Engineer: An aspartate sits among leucines and glutamates on a helix of our target, a bacterial 2Fe-2S ferredoxin-type domain-containing protein.

The target sequence is: MAVLHVTDRDGRNHTLEGAEGWRVMEILRDHGVGVEGICGGACDCATCHVIVAPDWAGRLHPAREDELLKLDELPAIEATSRLSCQILWEEALDGLTLTLAEVN

The starting nanobody is: QVQLVETGGGLVQPGGSLRLSCTASGFTISSGILRWVRQAPGKGLEWLSGITSYGGKETYADSVKGRFTISRDNAKNTLYLQMNSLQPDDTAVYFCAAMTEVTDTERGAGLLEFYWGQGTQVTVSS

In silico complex, binder last:
């Protein structure tokens, strides 16, 4: 069983089951963990912003330019920032670890 | 070594215009996301505008949309900010910055790296 580890904005830890082919944002939203329902997955909202654990950052597909441009304008950006709507879950990501970024 | 150097700041009257330049060395501007940020006296950093590595998309903060234009010249390795209709509350130090994704596995592929210039002062006063 492949799982996603999430620290939410309150500092609480969650272990969430992934579904193959789902966006990580959808997994978070389905479990009620910090993602607002207004994000359509088109790199257009700040609530998808997550900080990926350093051990995992290089194991994800590189961010595309649209994702990078959106991340660039977010004040809480960090070296391992991604938009969770741009990460597709697969079983190989079992143990993926991330923290929800602060939303201004 | 990456270096970003801003020029073109100065004193201008309200309603005036300035064009800022940011020249990069040790970094090819076509390979990163480039941006302008400012810091007004006693305030935090304010993101103003960004441009993609190939120049296909530009974004602007609402506070400057319609007045400021970001552009770049890859042959000169230089980023520009054209600022029109300047007002006293545009007074700030303006910084050029770059963000790139590391592709070198020895340096941590998948990480974002950030580079900043030292800033140029813009003062809008009658």
């Amino acid at each position: 069983m492949a799982v996603l580890h999430v620290t939410d904005r309150d500092g609480r830890n969650h272990t969430l089951e992934g579904a193959e082919g789902w966006r990580v944002m959808e997994i978070l939203r389905d479990h009620g963990v910090g993602v607002e329902g207004i994000c359509g997955g088109a790199c257009d909202c700040a609530t998808c912003h997550v900080i990926v654990a350093p051990d995992w950052a290089g194991r994800l597909h590189p961010a595309r330019e649209d994702e990078l441009l959106k991340l660039d304008e977010l004040p809480a950006i960090e070296a391992t920032s991604r938009l969770s709507c741009q990460i597709l879950w697969e079983e190989a990501l079992d143990g993926l670890t991330l923290t929800l970024a602060e939303v201004n | 070594q990456v270096q970003l150097v801003e020029t073109g700041g100065g004193l201008v009257q309200p309603g005036g215009s300035l064009r800022l330049s940011c020249t990069a060395s040790g970094f090819t501007i076509s390979s990163g996301i480039l941006r302008w940020v400012r810091q007004a006296p006693g305030k935090g950093l304010e993101w103003l505008s960004g441009i993609t590595s190939y120049g296909g998309k530009e974004t602007y903060a609402d506070s400057v949309k319609g007045r400021f234009t970001i552009s770049r010249d890859n042959a000169k390795n230089t980023l520009y900010l054209q600022m029109n209709s300047l007002q006293p509350d545009d007074t700030a130090v303006y910084f050029c910055a770059a963000m790139t994704e590391v592709t070198d596995t020895e340096r941590g592929a998948g990480l974002l790296e950030f580079y900043w210039g030292q800033g140029t002062q813009v003062t809008v006063s009658s």

How do they meet?

Analyst: Numbering sequentially along each chain, that aspartate is target D72, which forms a salt bridge with binder R35. CDR1 and CDR2 cover its helix, while CDR3 also reaches the target loop from I77 to A79. Every structure and outcome here comes from computation, not from an assay.

Engineer: Is predicted binding lost with I51V in CDR2 and M99K in CDR3?

Analyst: Yes, it declines sharply. Binder I51 only grazes target L69, while M99 rests against target L68 and D72. Burying a charge beside that leucine may be costly, but the variant has no reliable pose and the edits cannot be separated.

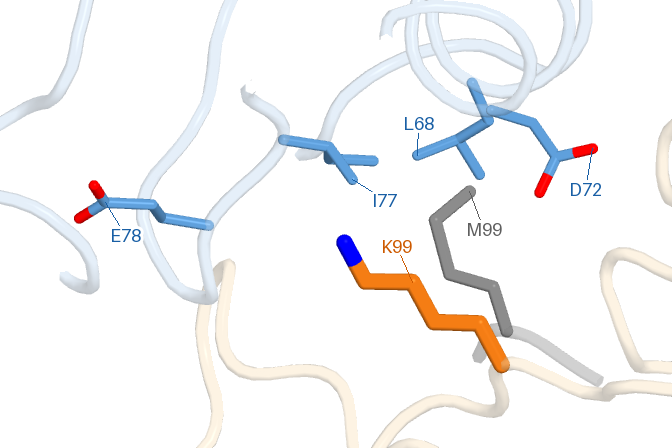
M99K laid onto the parent's pose near target L68, D72, I77 and E78, with the old side chain gray, the new one orange and target residues blue. The close-ups each come from a single predicted structure, whose polar contacts are dashed; the text goes by what most predictions agree on, which may be fewer bonds.

Engineer: Does the design with A109G and F114L, both in CDR3, outperform the parent?

Analyst: No, it is predicted to underperform, with no dependable placement. Binder A109 skims target A57 and G58, and F114 lies against target I77 and E78. Leucine may cover that loop less well than an aromatic ring.

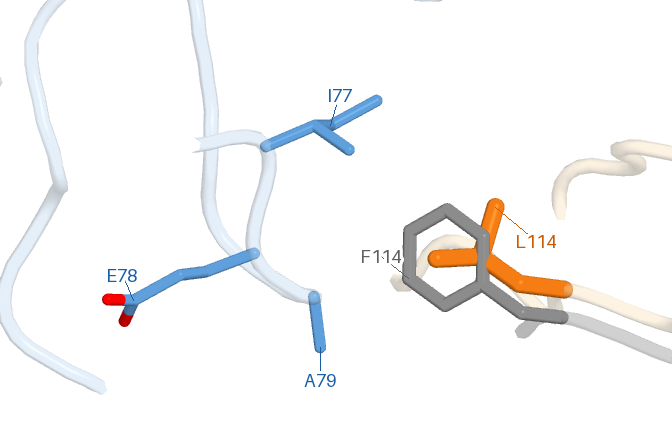
F114L beside target I77, E78 and A79.

Engineer: Would L112I with F114E help or hurt the interaction?

Analyst: Hurt, by prediction. Both CDR3 residues touch target I77 in the parent, and L112 shares a backbone hydrogen bond with target A79. The new pose is uncertain, but altered branching or a carboxylate near target E78 could disturb that fit.

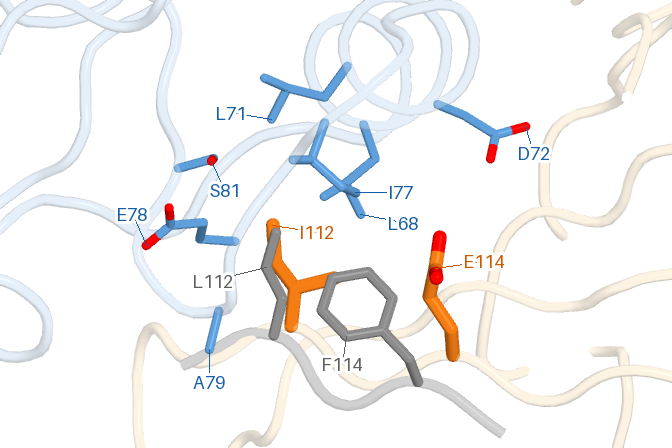
L112I and F114E with target residues including I77, E78 and A79.

Engineer: Is binding lost with S53T in CDR2 and G110D in CDR3?

Analyst: Yes, predicted binding falls steeply. Binder S53 hydrogen-bonds to target E65 through backbone and side chain, while G110 brushes target A57, G58 and A79. Added branching or charge might interfere, though no trustworthy pose shows how.

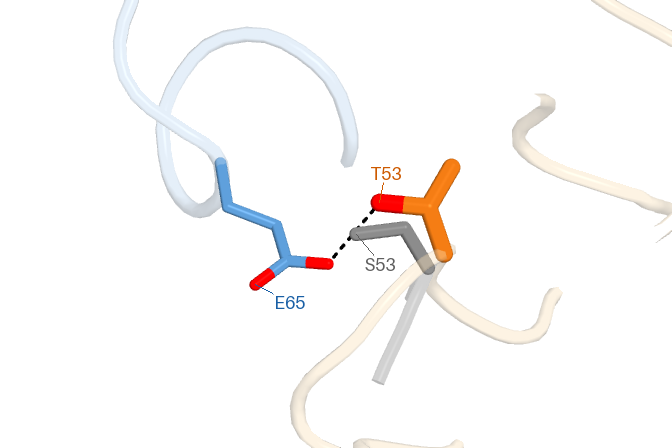
S53T beside target E65.

Engineer: Does Y54R in CDR2, paired with F114L, beat the parent?

Analyst: No, it is predicted to do far worse. The binder gives up two rings, one against target E65 and one against target I77 and E78. Arginine could in principle pair with the glutamate, but no convincing arrangement emerges.

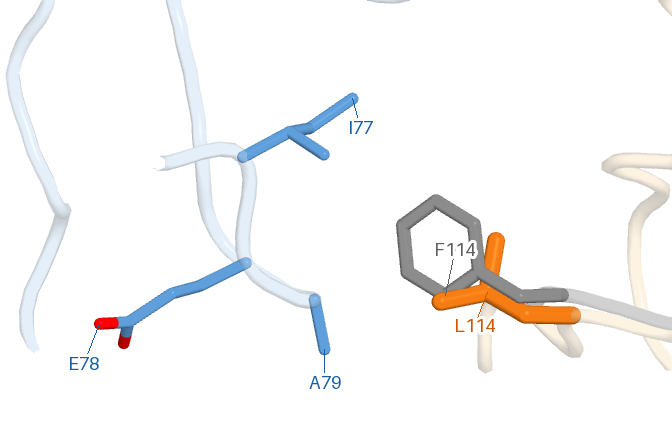
F114L laid onto the parent's pose near target I77, E78 and A79.

Engineer: Would T59F in CDR2 help or hurt?

Analyst: It hurts the modelled interaction. Binder T59 sits against target L69, so a hydrophobic replacement looks reasonable, yet the variant cannot be placed confidently. A rigid ring may fit this spot poorly.

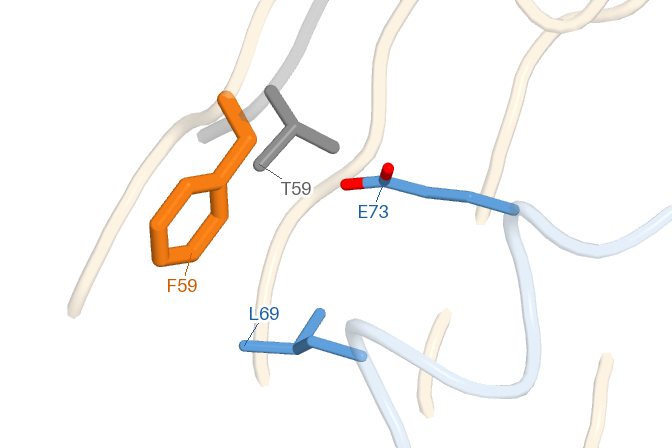
T59F near target L69 and E73.

Engineer: Is binding lost with M99L and L112R in CDR3?

Analyst: Yes, the expected loss is large, and the pose is unresolved. Binder M99 meets target L68 and D72, and L112 meets target I77 and A79. Branching at the first position or charge at the second could spoil that packing.

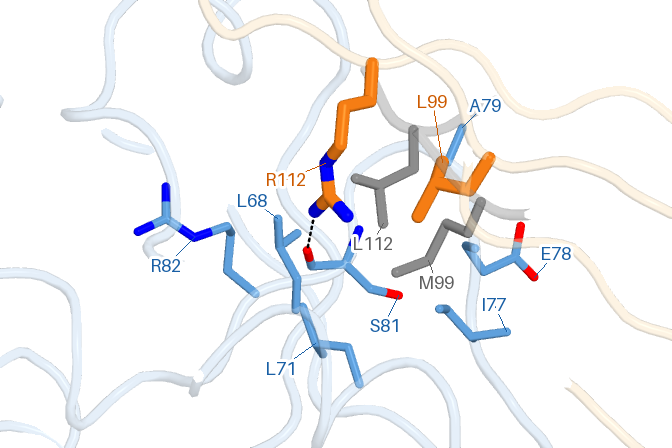
L112R and M99L with target residues including L68, I77 and A79.

Engineer: Does A109G alone outperform the parent?

Analyst: Yes, it outperforms in predicted binding and becomes the parent. Its light touch on target A57 and G58 extends to L60 and P62. Binder E101 gains packing with target A63, T105 with target G58, and E106 forms a salt bridge with target R59. Glycine probably lets CDR3 settle closer, which points to F114L as the liability in their earlier pairing.

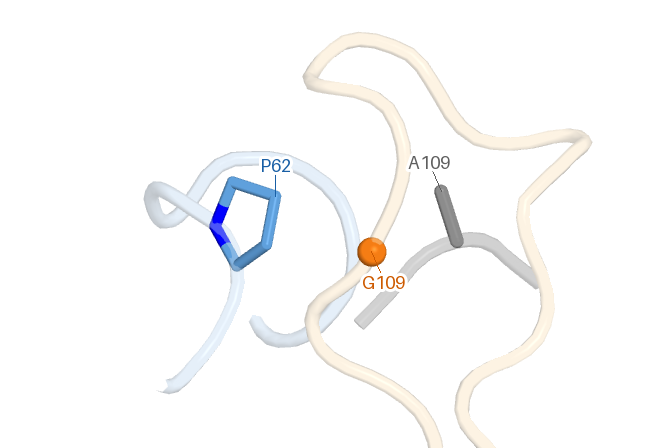
A109G near target P62, with the old binder laid onto the new pose.

Engineer: Would S53R in CDR2 with G108Y in CDR3 help or hurt?

Analyst: Hurt badly, the prediction says. In the parent, S53 hydrogen-bonds to target E65 and G108 just reaches target P62. Both replacements are much larger, but without a credible pose the cause stays open.

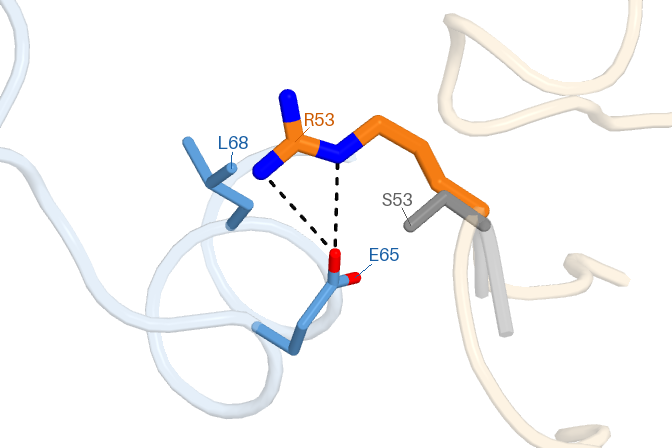
S53R near target E65 and L68.

Engineer: Is binding lost with G32A in CDR1?

Analyst: Yes, computed binding declines. Neither residue touches the target consistently, but binder E101 loses its packing with target L68. The effect seems indirect, perhaps through loop shape.

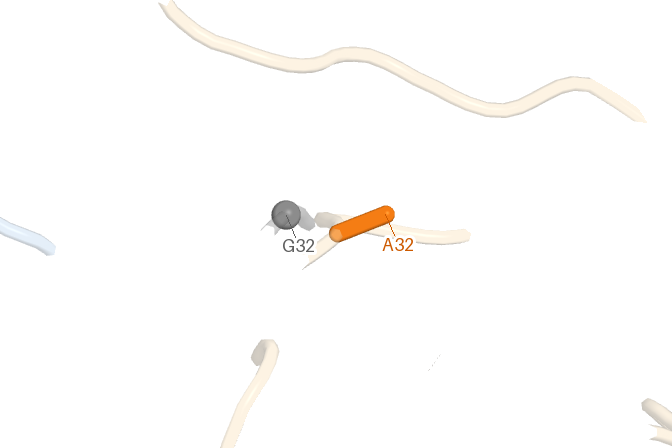
G32A, with no target residue close enough to draw.

Engineer: Does the design with E101V and G108Y outperform the parent?

Analyst: No, it is predicted to underperform. In CDR3, valine keeps target L68 but loses glutamate's packing with target P62 and A63 and its hydrogen bond to the A63 backbone. Binder Y108 gains a backbone hydrogen bond with target G58, while binder T105, E106 and R107 lose contacts with target G58 and R59. Those losses seem to outweigh the gain.

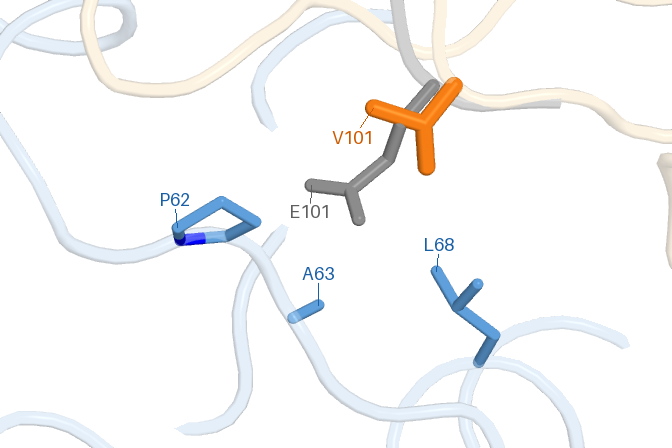
E101V near target P62, A63 and L68.

Engineer: Would I33M and R35Q in CDR1 help or hurt?

Analyst: They hurt predicted binding greatly, leaving no reliable pose. Binder I33 rests on target L68 and D72, and R35 pairs with that aspartate. Neutral glutamine cannot keep the salt bridge, a plausible cause, though methionine may contribute.

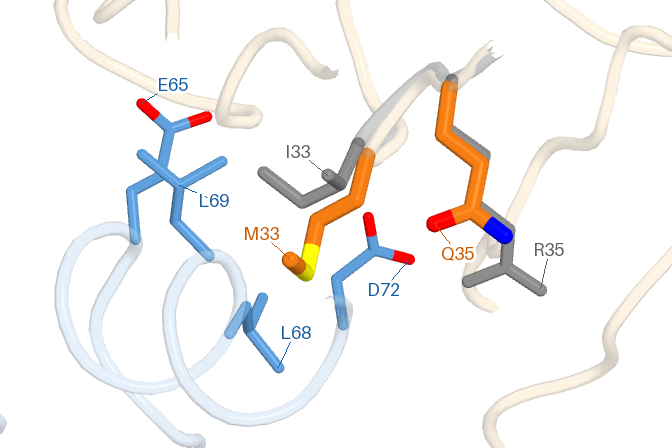
I33M and R35Q laid onto the parent's pose near target E65, L68, L69 and D72.

Engineer: Is binding lost when S53R accompanies E101V?

Analyst: No, predicted binding is about preserved, and the parent stays. Arginine trades serine's side-chain hydrogen bond for packing and a salt bridge with target E65, while valine again gives up target P62 and A63. Binder G109 gains a backbone hydrogen bond with target L60, but framework W47 loses a hydrogen bond to target D72. Gains and losses appear to cancel.

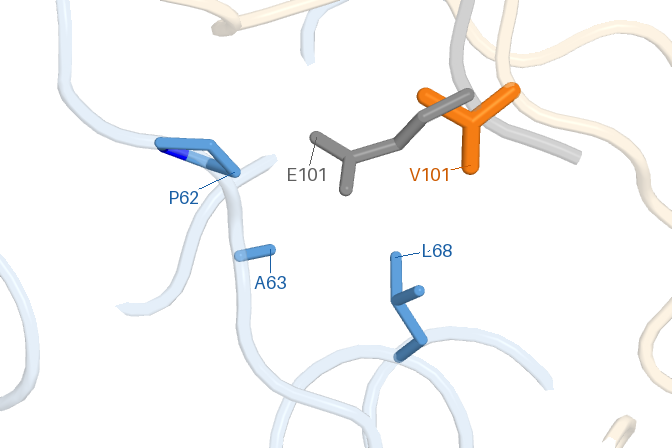
E101V beside target P62, A63 and L68.

Engineer: Does S53R alone outperform the parent?

Analyst: No, its modelled binding is weaker. Binder R53 keeps only the backbone hydrogen bond to target E65, with no salt bridge, and E101 loses packing with target A63 and L68. Arginine's value apparently depends on its surroundings, since E101V offsets this loss.

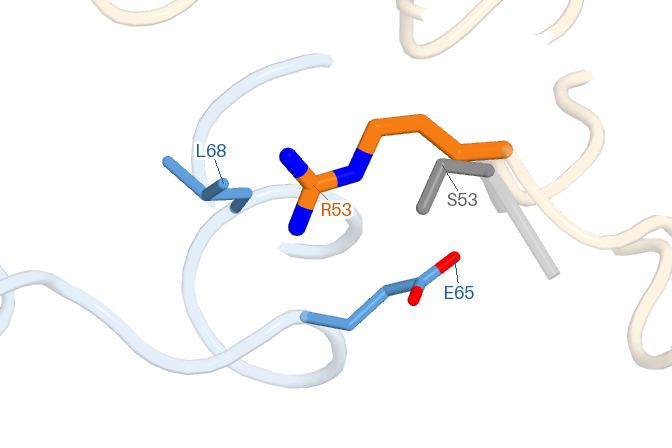
S53R beside target E65 and L68.

Engineer: Would K57T in CDR2 help or hurt?

Analyst: Neither, really, by prediction, so lysine stays. Threonine still touches target L69 but loses the salt bridge to target D66. Binder E106 also loses its bridge to target R59, while I33 gains contact with target E65. Neither bridge looks essential.

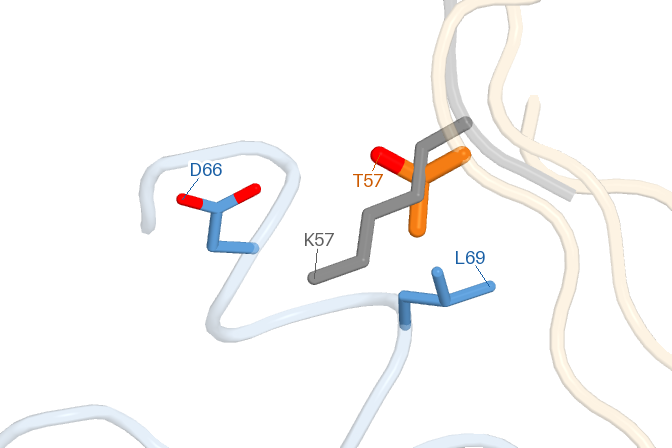
K57T near target D66 and L69.

Engineer: Is binding lost with G109Q and G110N in CDR3?

Analyst: Yes, predicted binding drops heavily. The two glycines skim the target around A57 and P62, and their replacements yield no settled pose. Since even alanine does worse than glycine at binder position 109, glutamine is a reasonable but unproven suspect.

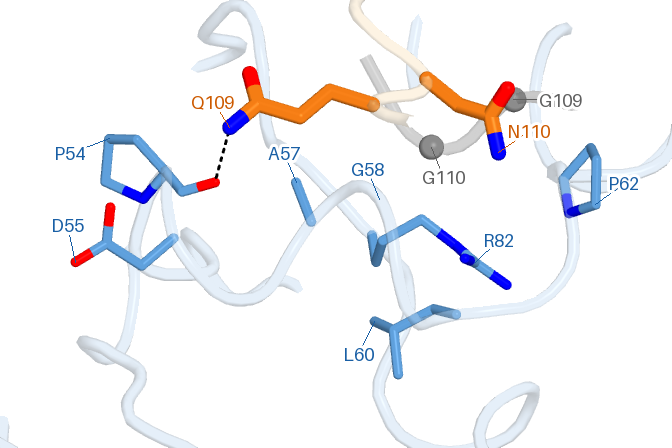
G110N and G109Q with target residues including A57, G58, L60 and P62.

Engineer: Does the design with T52S and T59K in CDR2 outperform the parent?

Analyst: Yes, it is predicted to bind better, and both edits carry forward. Serine keeps target E65 but releases target L69. Lysine retains threonine's contact with L69, despite the like charge of target K70 nearby. Binder R35 gains a hydrogen bond to the target D72 backbone, while E101 leaves target L68. A flexible cation may suit this acidic helix, but neither edit is isolated.

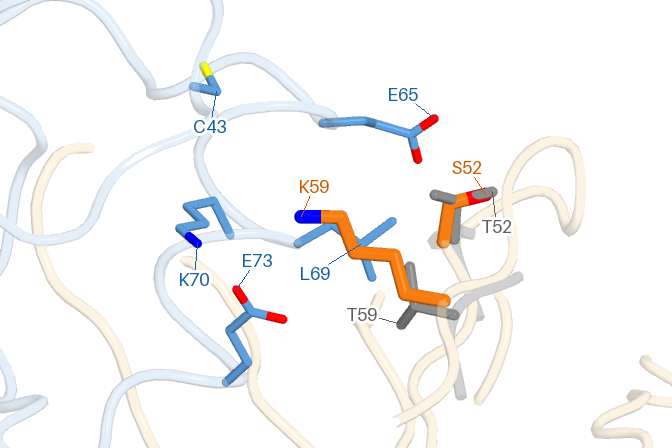
T59K and T52S with target residues including E65, L69, K70 and E73.

Engineer: Would I33V in CDR1 help or hurt?

Analyst: Neither, in the prediction, and isoleucine stays. Valine touches the same target L68, L69 and D72, so the extra carbon seems dispensable. A hydrogen bond to target E65 shifts from binder S53 to S52.

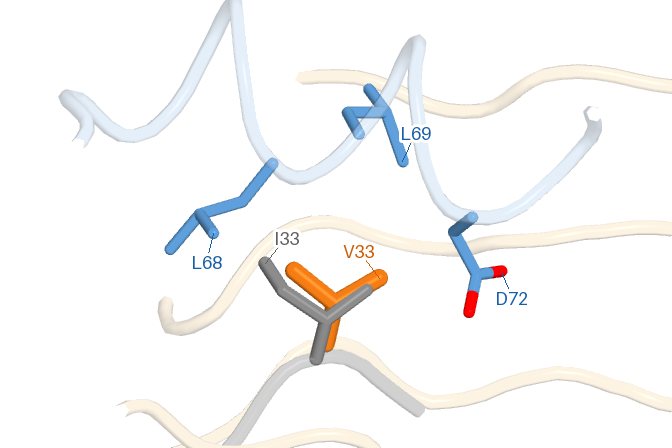
I33V near target L68, L69 and D72.

Engineer: Is binding lost with S53R and G110N?

Analyst: No, predicted binding is gained, and both edits are kept. Binder R53 retains the backbone hydrogen bond to target E65 and replaces serine's side-chain bond with packing and a salt bridge. N110 gives up glycine's light contacts, and binder R107 gains packing with target P54 and a salt bridge with target D55. These gains seem to outweigh binder E101 losing target P62 and A63, and R35 losing its bond to the D72 backbone. Neither edit earns the credit alone.

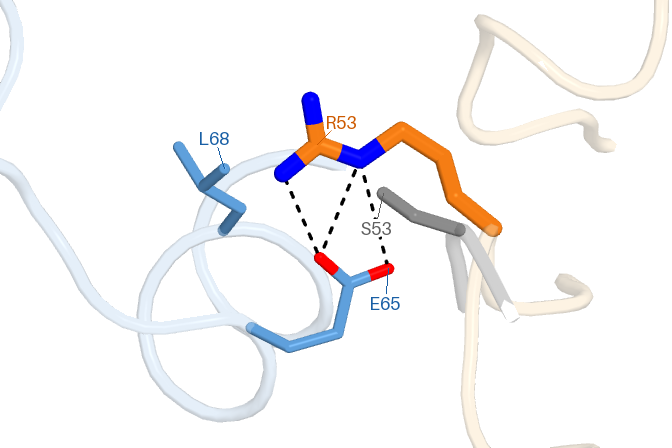
S53R with target E65 and L68.

Engineer: Which design is best overall?

Analyst: The one carrying T52S, S53R, T59K, A109G and G110N. It has a confidently modelled interface and is predicted to bind far better than the start.

Its sequence is: QVQLVETGGGLVQPGGSLRLSCTASGFTISSGILRWVRQAPGKGLEWLSGISRYGGKEKYADSVKGRFTISRDNAKNTLYLQMNSLQPDDTAVYFCAAMTEVTDTERGGNLLEFYWGQGTQVTVSS

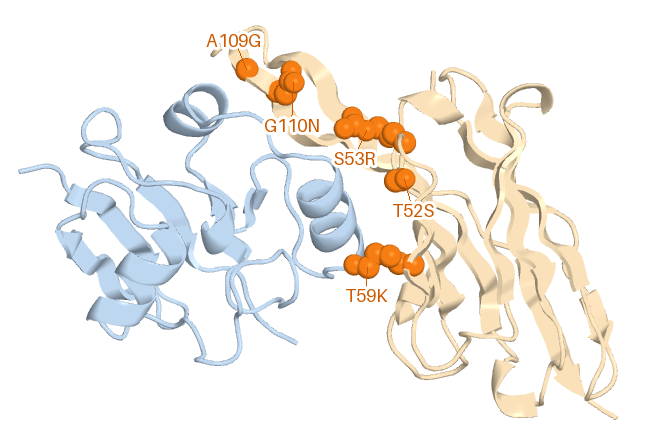
The whole final complex, with the target pale blue, the binder pale orange and side chains that differ from the start as orange spheres.

Engineer: What does this target want from a binder?

Analyst: The predictions favor hydrophobic packing surrounded by positive charges. Binder I33 and M99 cover the helix around target L68, with valine also tolerated at 33, while L112 and an aromatic F114 cover the loop at target I77. Binder R35, R53, K57, K59 and R107 pair with target D72, E65, D66, E73 and D55, respectively. K57 is replaceable, and R53 fares acceptably only in designs where its salt bridge forms.

They also favor glycine at binder positions 32 and 109, and disfavor phenylalanine at 59 and tyrosine at 108. Removing the charge of R35 or putting charges at 99, 112 or 114 looks risky too, though that evidence comes only from paired edits.